Substitutions in a minibinder against a YchJ-like protein

The target is a YchJ-like middle NTF2-like domain-containing protein from Chlamydomonadales. The binding site combines short helices, strands and the loops between them, and the binder is a 66-residue miniprotein that meets it with two helices. All structures and outcomes here come from a structural model: they are plausible predictions that no experiment has checked.

Target sequence: MLRSQVLPARCALHQRRQFAVQVAASKGFGTKPKVAPKPKKDQPAPEPCPCDSGKAYKNCCGVVHRGESVAATPEATLRARFSAYVKGEPEYIISTTHPDYHVNHYQVPIPGGAEERLREDVAAACNKFAFTGLKIVGSEPGVNEHEGYVSFEYLSRKRSAPGAPVTEEEVKDTTAWSRTAERCRFLRTSSDVWQFVDYQTATFDSSMLGGLQQQQPEPVAA

Starting binder: NKEEMAEFIAALMKAVSKQYRATMEAIDETSGQRSKAETKELRRQAVKQYDRNQKFLYSQLKALAQ

This is the structural model for those sequences.
């Protein structure tokens, strides 16, 4: 997740709509097939999960967002956090953000208000940017079973107006989408909840900086 | 004032995080001296203490932010 920018917006209807249009061939999500392969005529097709698992949101990240299950791994937590940005589930972002992130990331006079600031930042990111194309590059253990890393990529673009859905034409304009690679660090709490702690921008050259970057994943490097 | 107290508490949280990392590294470095079950229990205890410390300190920061 970008330091100055949180992950994707709750109002990324382009993901649902554009994904459905692009995925119309993938079994009836969206408008035209509405009814593939044999949906009930009064039931809309289940929305695909923004995390790109291939499952419907309500049976994938939605289960985690509703609190019916806890994401068991750093990768599952990242998928659920990405989906939370797309679906507008800020409480999931807050509950899976480690206190160390707040202390080290927000430059406010009293960091104890950082949760409300994070909620505001999530809303602002959702209104300004659309996110799609999550691709998990890899998962790596940390020093032990209570720490893990997830490397991933995603696409983002600036919306034409705050909160405006991305049109089919905008989805197809590949020059407007930026690709971002990130490596996020997670710590598991004593309650087995994985929480996001910090990140670094992953580049194909970042291995040359690994030794110098070892201390930066600790959120309190100051 | 509140800003000075918040800076102090934030510095304590950073020190706790640094100590937690050092503790986990020490447990890992000495893991060959004990069973896997003992190592897992030491890690669990360290996580529990870390959670307790950070939850308490962060709650103090939140109280100051009101």

On the target, the site runs from H98 to E115, through V143 to Y149, and from R185 to S191. Substitutions always refer to the binder. Each variant is built on, and compared with, the working design, meaning the best so far, which is initially the starting binder.

What does R43→K do? The arginine, in helix 2, rests against the target's N144 and forms a salt bridge with E145. The substitution is predicted to weaken binding greatly. Lysine keeps both interactions, and although the binder's distant E3 leaves target P109, the contacts do not explain so large a drop.

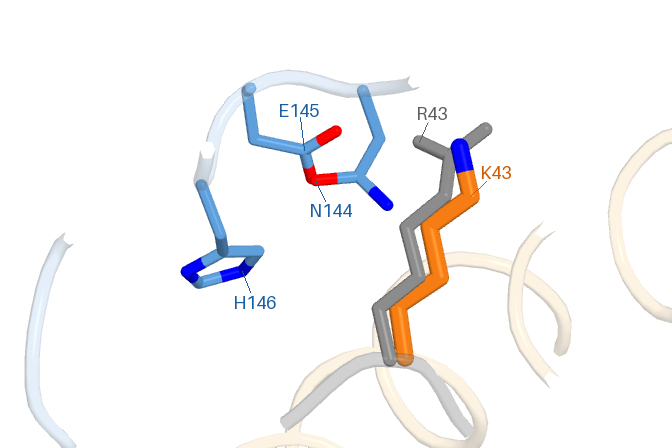
R43→K beside target N144, E145 and H146, with the old side chain gray, the new one orange and target residues blue. Dashes in these pictures mark polar contacts in a single prediction; the discussion ignores those that don't recur across predictions.

How do Q54→P and K62→S fare together? In helix 2, Q54 hydrogen-bonds to target D100, while K62 lies against target G112 and pairs with E115. The variant is expected to reduce affinity sharply, and the model cannot place it reliably. Proline may disrupt the helix as well as the hydrogen bond, and serine cannot form a salt bridge, but their effects cannot be separated.

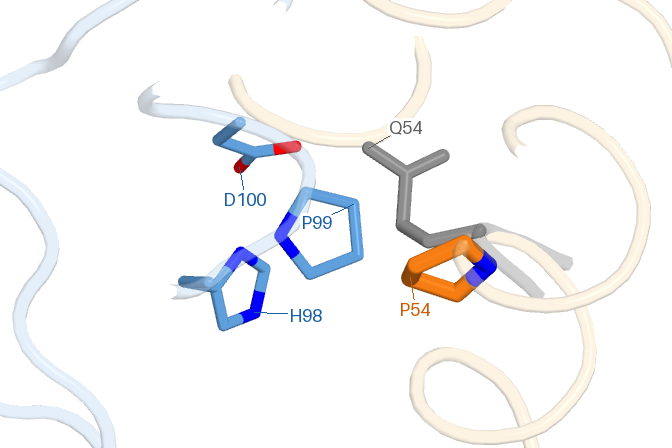
Q54→P near target H98, P99 and D100, with the variant laid onto the earlier pose.

What about Y58→A with L61→N? Farther along helix 2, the tyrosine covers target P99, H102 and E115, and the leucine meets P111. This pair is predicted to destabilize the complex severely. No dependable binding position emerges, perhaps because so much nonpolar surface disappears at once.

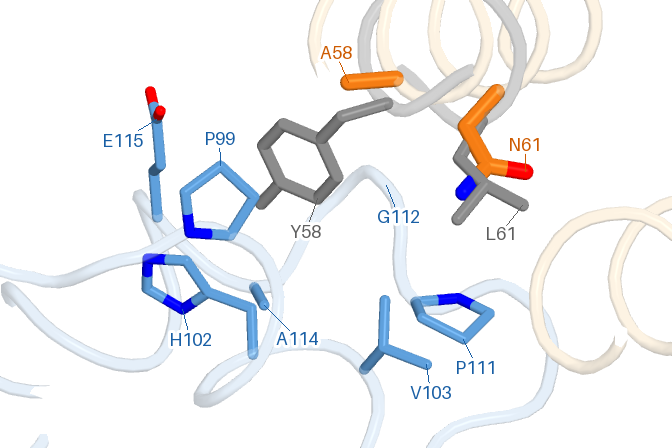
Y58→A and L61→N overlaid on the earlier pose, near target P99, H102, V103, P111 and E115.

What follows from K14→M in helix 1, where the lysine leans on target V103? It is expected to hurt. Methionine only grazes target N104, so the loss of packing on V103 may contribute.

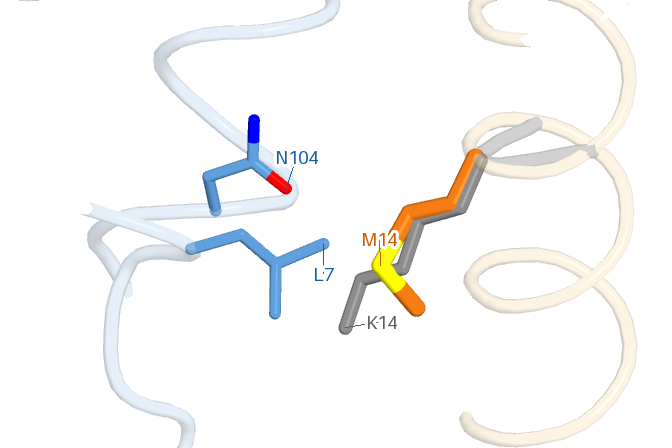
K14→M with target L7 and N104, the old binder laid onto the new pose.

What happens with A6→E and L61→A? The helix 1 alanine just brushes target P109 and P111, and the leucine sits on P111. The combination is computed to be highly unfavorable. Glutamate now presses against both prolines, while A61 hardly reaches P111 or G112. A charge against nonpolar rings, the missing leucine, or both could be responsible.

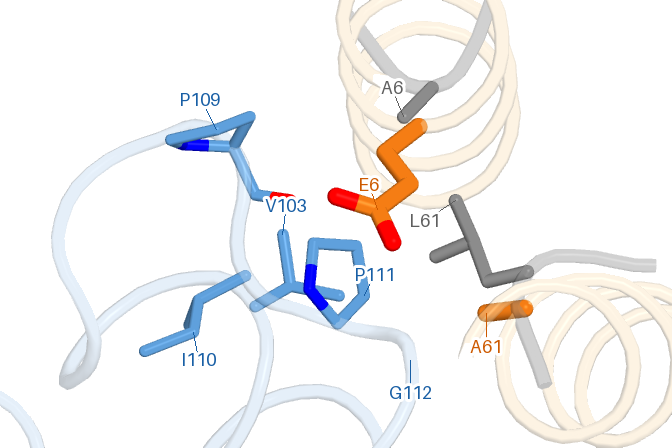
A6→E and L61→A around target V103 and the loop from P109 to G112.

How does M24→Y behave? This helix 1 methionine makes only glancing contact with target V143, N144 and H146. A large loss of affinity is predicted. Tyrosine packs against N144 and hydrogen-bonds to H146, but the binder's R43 loses its packing on N144, and its V47 comes off T189. The ring probably crowds its neighbors, at a cost the new bond cannot repay.

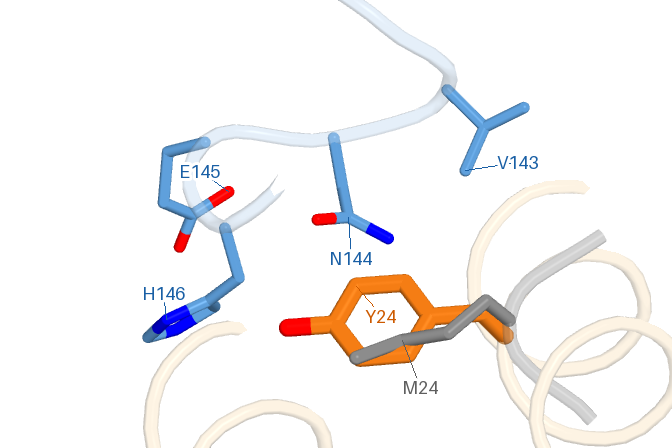
M24→Y beside the target loop from V143 to H146.

What do K48→Q and Y58→K do? K48, in helix 2, scarcely meets target S190, whereas Y58 lies across P99, H102 and E115. Together they are predicted to weaken binding drastically, leaving no trustworthy model of the complex. Putting a charge in place of the well-packed ring is the likelier cause, though it is not tested alone.

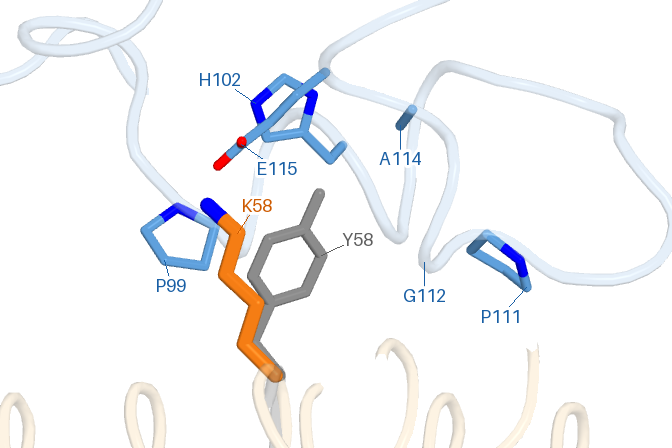
Y58→K laid onto the earlier pose, near target P99, H102, A114 and E115.

And E3→N, at the start of helix 1, where glutamate touches target P109? Predicted affinity stays about the same. Asparagine makes the same contact, suggesting that the negative charge matters little here.

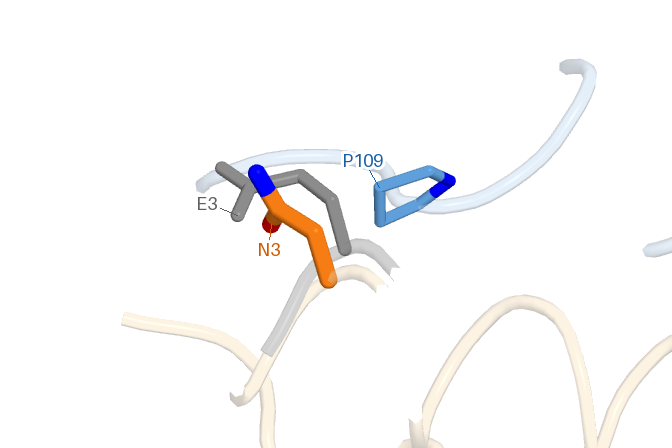
E3→N next to target P109.

How does R43→H compare with the arginine's packing on target N144 and salt bridge to E145? It is expected to reduce affinity. Histidine touches both residues and hydrogen-bonds to E145, but its short, rigid side chain may fit this loop less comfortably.

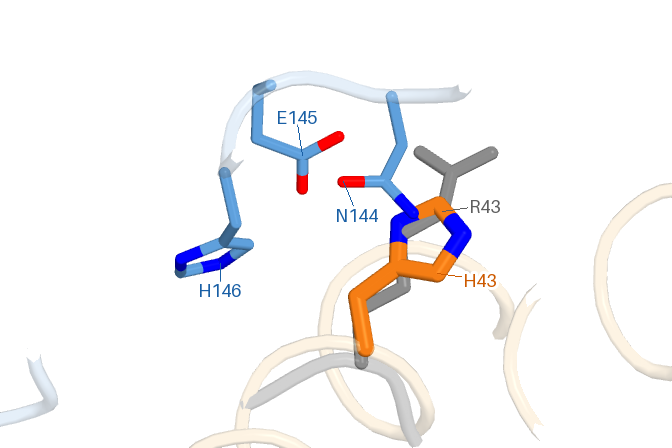
R43→H with target N144, E145 and H146.

What if the same arginine, with its hold on N144 and E145, undergoes R43→Q? This is predicted to strengthen binding, and the variant becomes the working design. Glutamine settles against target N144 and H146, and the binder's D28 gains contact with V143. The salt bridge is evidently dispensable. Since lysine and histidine both engage E145 and fare worse, a flexible, neutral amide lying along the loop may simply fit better.

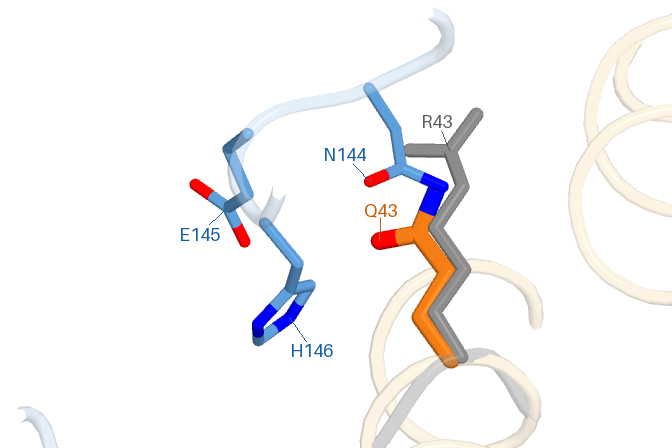
R43→Q with target N144, E145 and H146.

What comes of K14→F with E25→L? Both lie in helix 1, the lysine against target V103 and the glutamate against V143. The pair is computed to be roughly neutral and is not kept. Leucine still meets V143, while phenylalanine finds no lasting partner. Either the lysine's contact matters less than the methionine variant implies, or L25 offsets its loss.

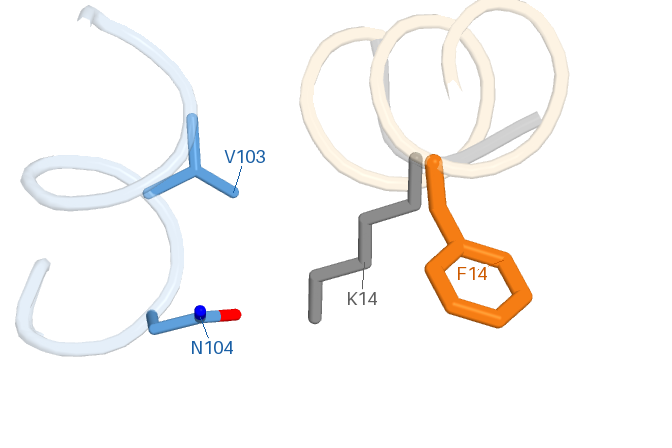
K14→F near target V103 and N104.

What is the effect of Y58→L, replacing the ring on target P99, H102 and E115? Little change in affinity is expected, and tyrosine stays. Leucine retains P99 and H102. The binder's A6 and A10 gain packing around target V108 and P109, while A6, L61 and K62 lose it along I110 to G112. A sizable nonpolar side chain seems sufficient at 58, even without a ring.

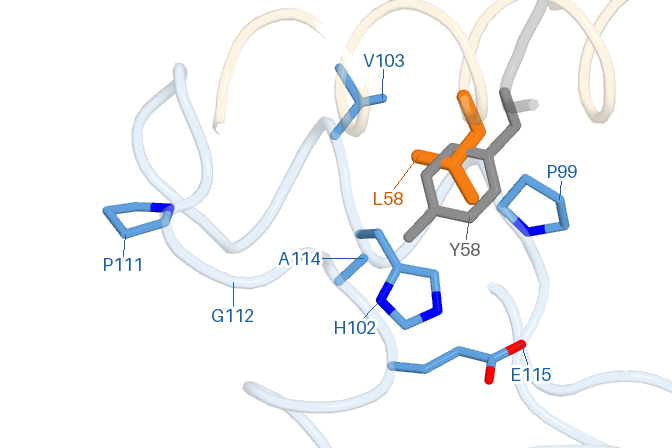
Y58→L among target P99, H102, V103, P111 and E115.

How does L61→Y fare, given that the leucine rests on target P111? The model predicts that it destabilizes the complex. Tyrosine reaches instead to target V103 and hydrogen-bonds to the backbone of Y106. Meanwhile the binder's K14 loses V103, and its A6 and A65 lose I110, so the larger residue appears to displace useful packing.

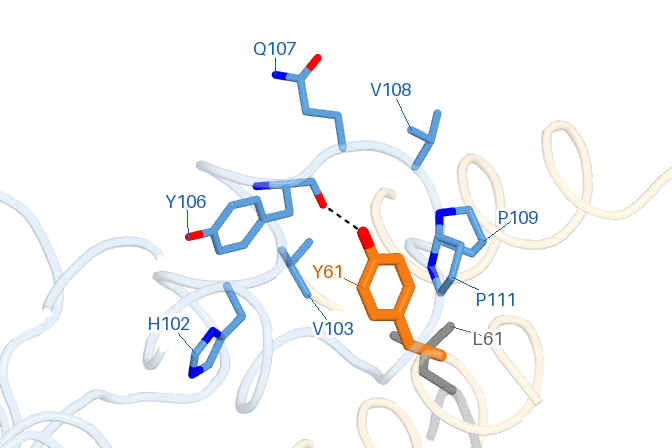
L61→Y near target H102, V103, Y106, P109 and P111.

What do M24→Q and Y58→F do together? In the working design, the methionine packs on target N144 and H146, and the tyrosine on P99, H102 and E115. The pair is expected to enhance affinity, and both substitutions enter the working design. Q24 hydrogen-bonds to N144, and F58 adds A114 to the ring's partners. The binder's A6 trades I110 for P109 and its A10 gains V103 and V108, although Q43 leaves H146 and Y50 leaves L187. An amide plausibly suits the polar loop, and a plain ring the proline-bearing patch, but neither can be credited alone.

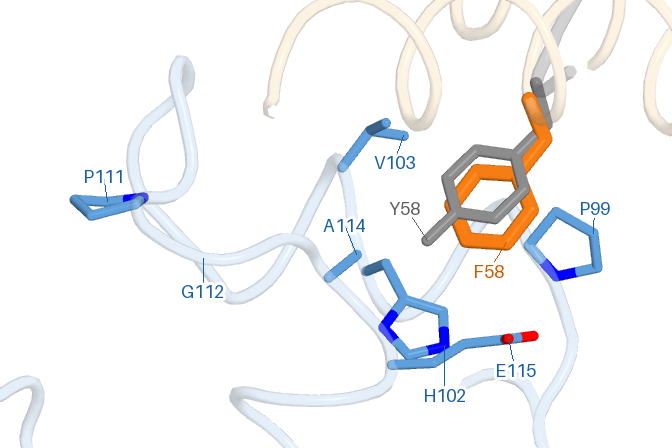
Y58→F among target P99, H102, V103, A114 and E115.

What about S17→D with K40→R? The serine, in helix 1, hydrogen-bonds to target D100, and the lysine, in helix 2, only skims E145. The variant is expected to hurt badly, and its position on the target becomes uncertain. Repulsion between the new aspartate and D100 is a likely reason, though the arginine may contribute.

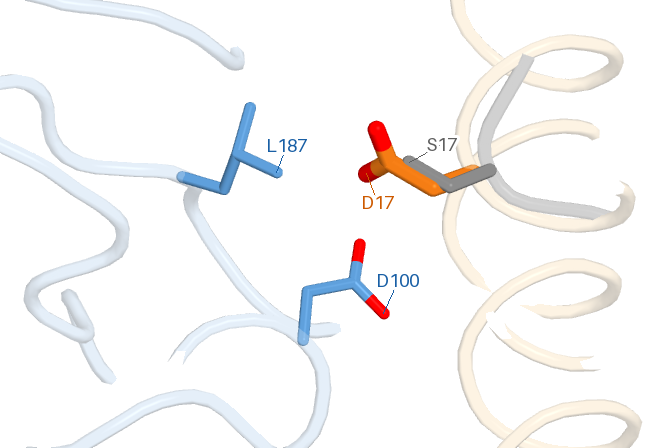
S17→D near target D100 and L187, with the variant laid onto the earlier pose.

How does R44→W turn out, at a helix 2 position that hardly touches target H146? Predicted binding is essentially unchanged, so arginine remains. Tryptophan spreads over target H146, R188 and S190, but the binder's V47 loses S190, which may cancel the gain.

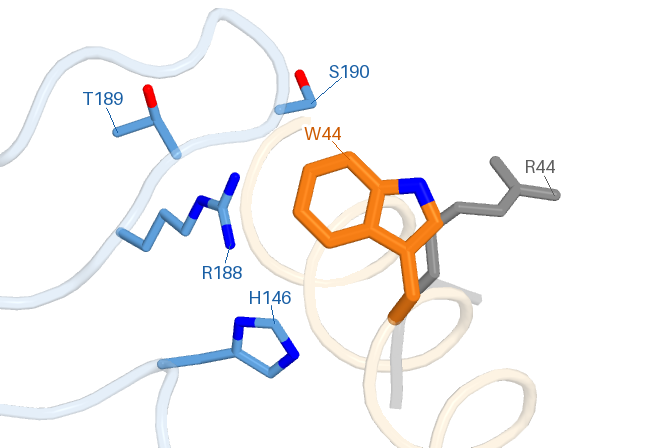
R44→W with target H146, R188, T189 and S190.

What does Q43→K do to the working design, whose glutamine lies against target N144? It is computed to be strongly unfavorable. The binder shifts, lysine merely brushes target V143, and the binder's E3, A6 and A10 lose contacts with P109 or V103. Lysine thus fares poorly here in both backgrounds, though charge alone cannot be the reason, since arginine does much better in the starting binder.

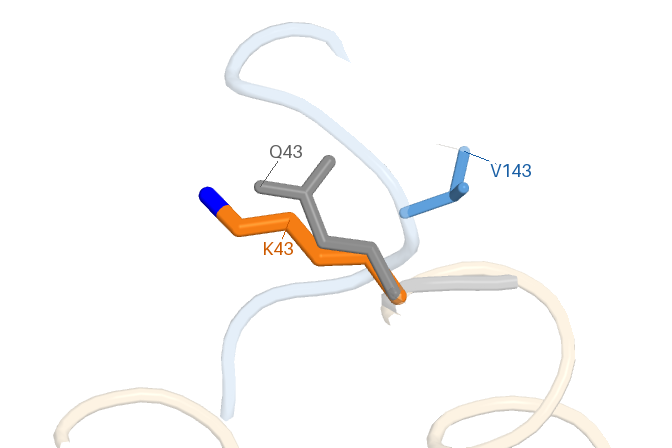
Q43→K near target V143, with the old binder laid onto the new pose.

The best design overall carries M24→Q, R43→Q and Y58→F. It is predicted to bind far more strongly than the starting binder, and its interface is modelled with confidence.

Final binder: NKEEMAEFIAALMKAVSKQYRATQEAIDETSGQRSKAETKELQRQAVKQYDRNQKFLFSQLKALAQ

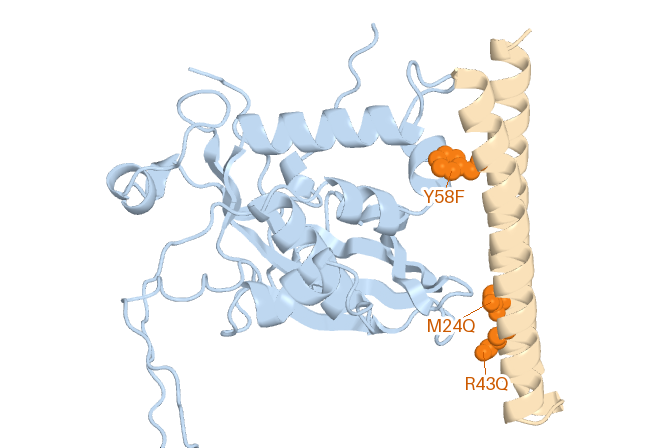
The final complex, with the target pale blue, the binder pale orange and side chains that differ from the start as orange spheres.

The predictions favor a binder that surrounds target D100 with neutral hydrogen-bonding groups, here S17, Y50 and Q54. They favor a sizable nonpolar residue at binder position 58, over target P99 and H102, with phenylalanine in the best design. Binder A6, A10 and M13 supply nonpolar packing around target P99, V103, V108 and P109, and leucine is preferred at 61. Beside target N144, glutamines at 24 and 43 do best among the combinations tried. Binder V47 and D51 hold target T189 and S190, while R21 and K62 form salt bridges with E147 and E115, although their separate contributions are untested.

The predictions argue against lysine or histidine at 43, methionine at 14, and tyrosine at 24 or 61, where a new hydrogen bond comes at the expense of neighboring contacts. Paired substitutions suggest, less firmly, avoiding acids at 6 and 17, proline at 54, tiny or charged residues at 58, and short side chains at 61 and 62.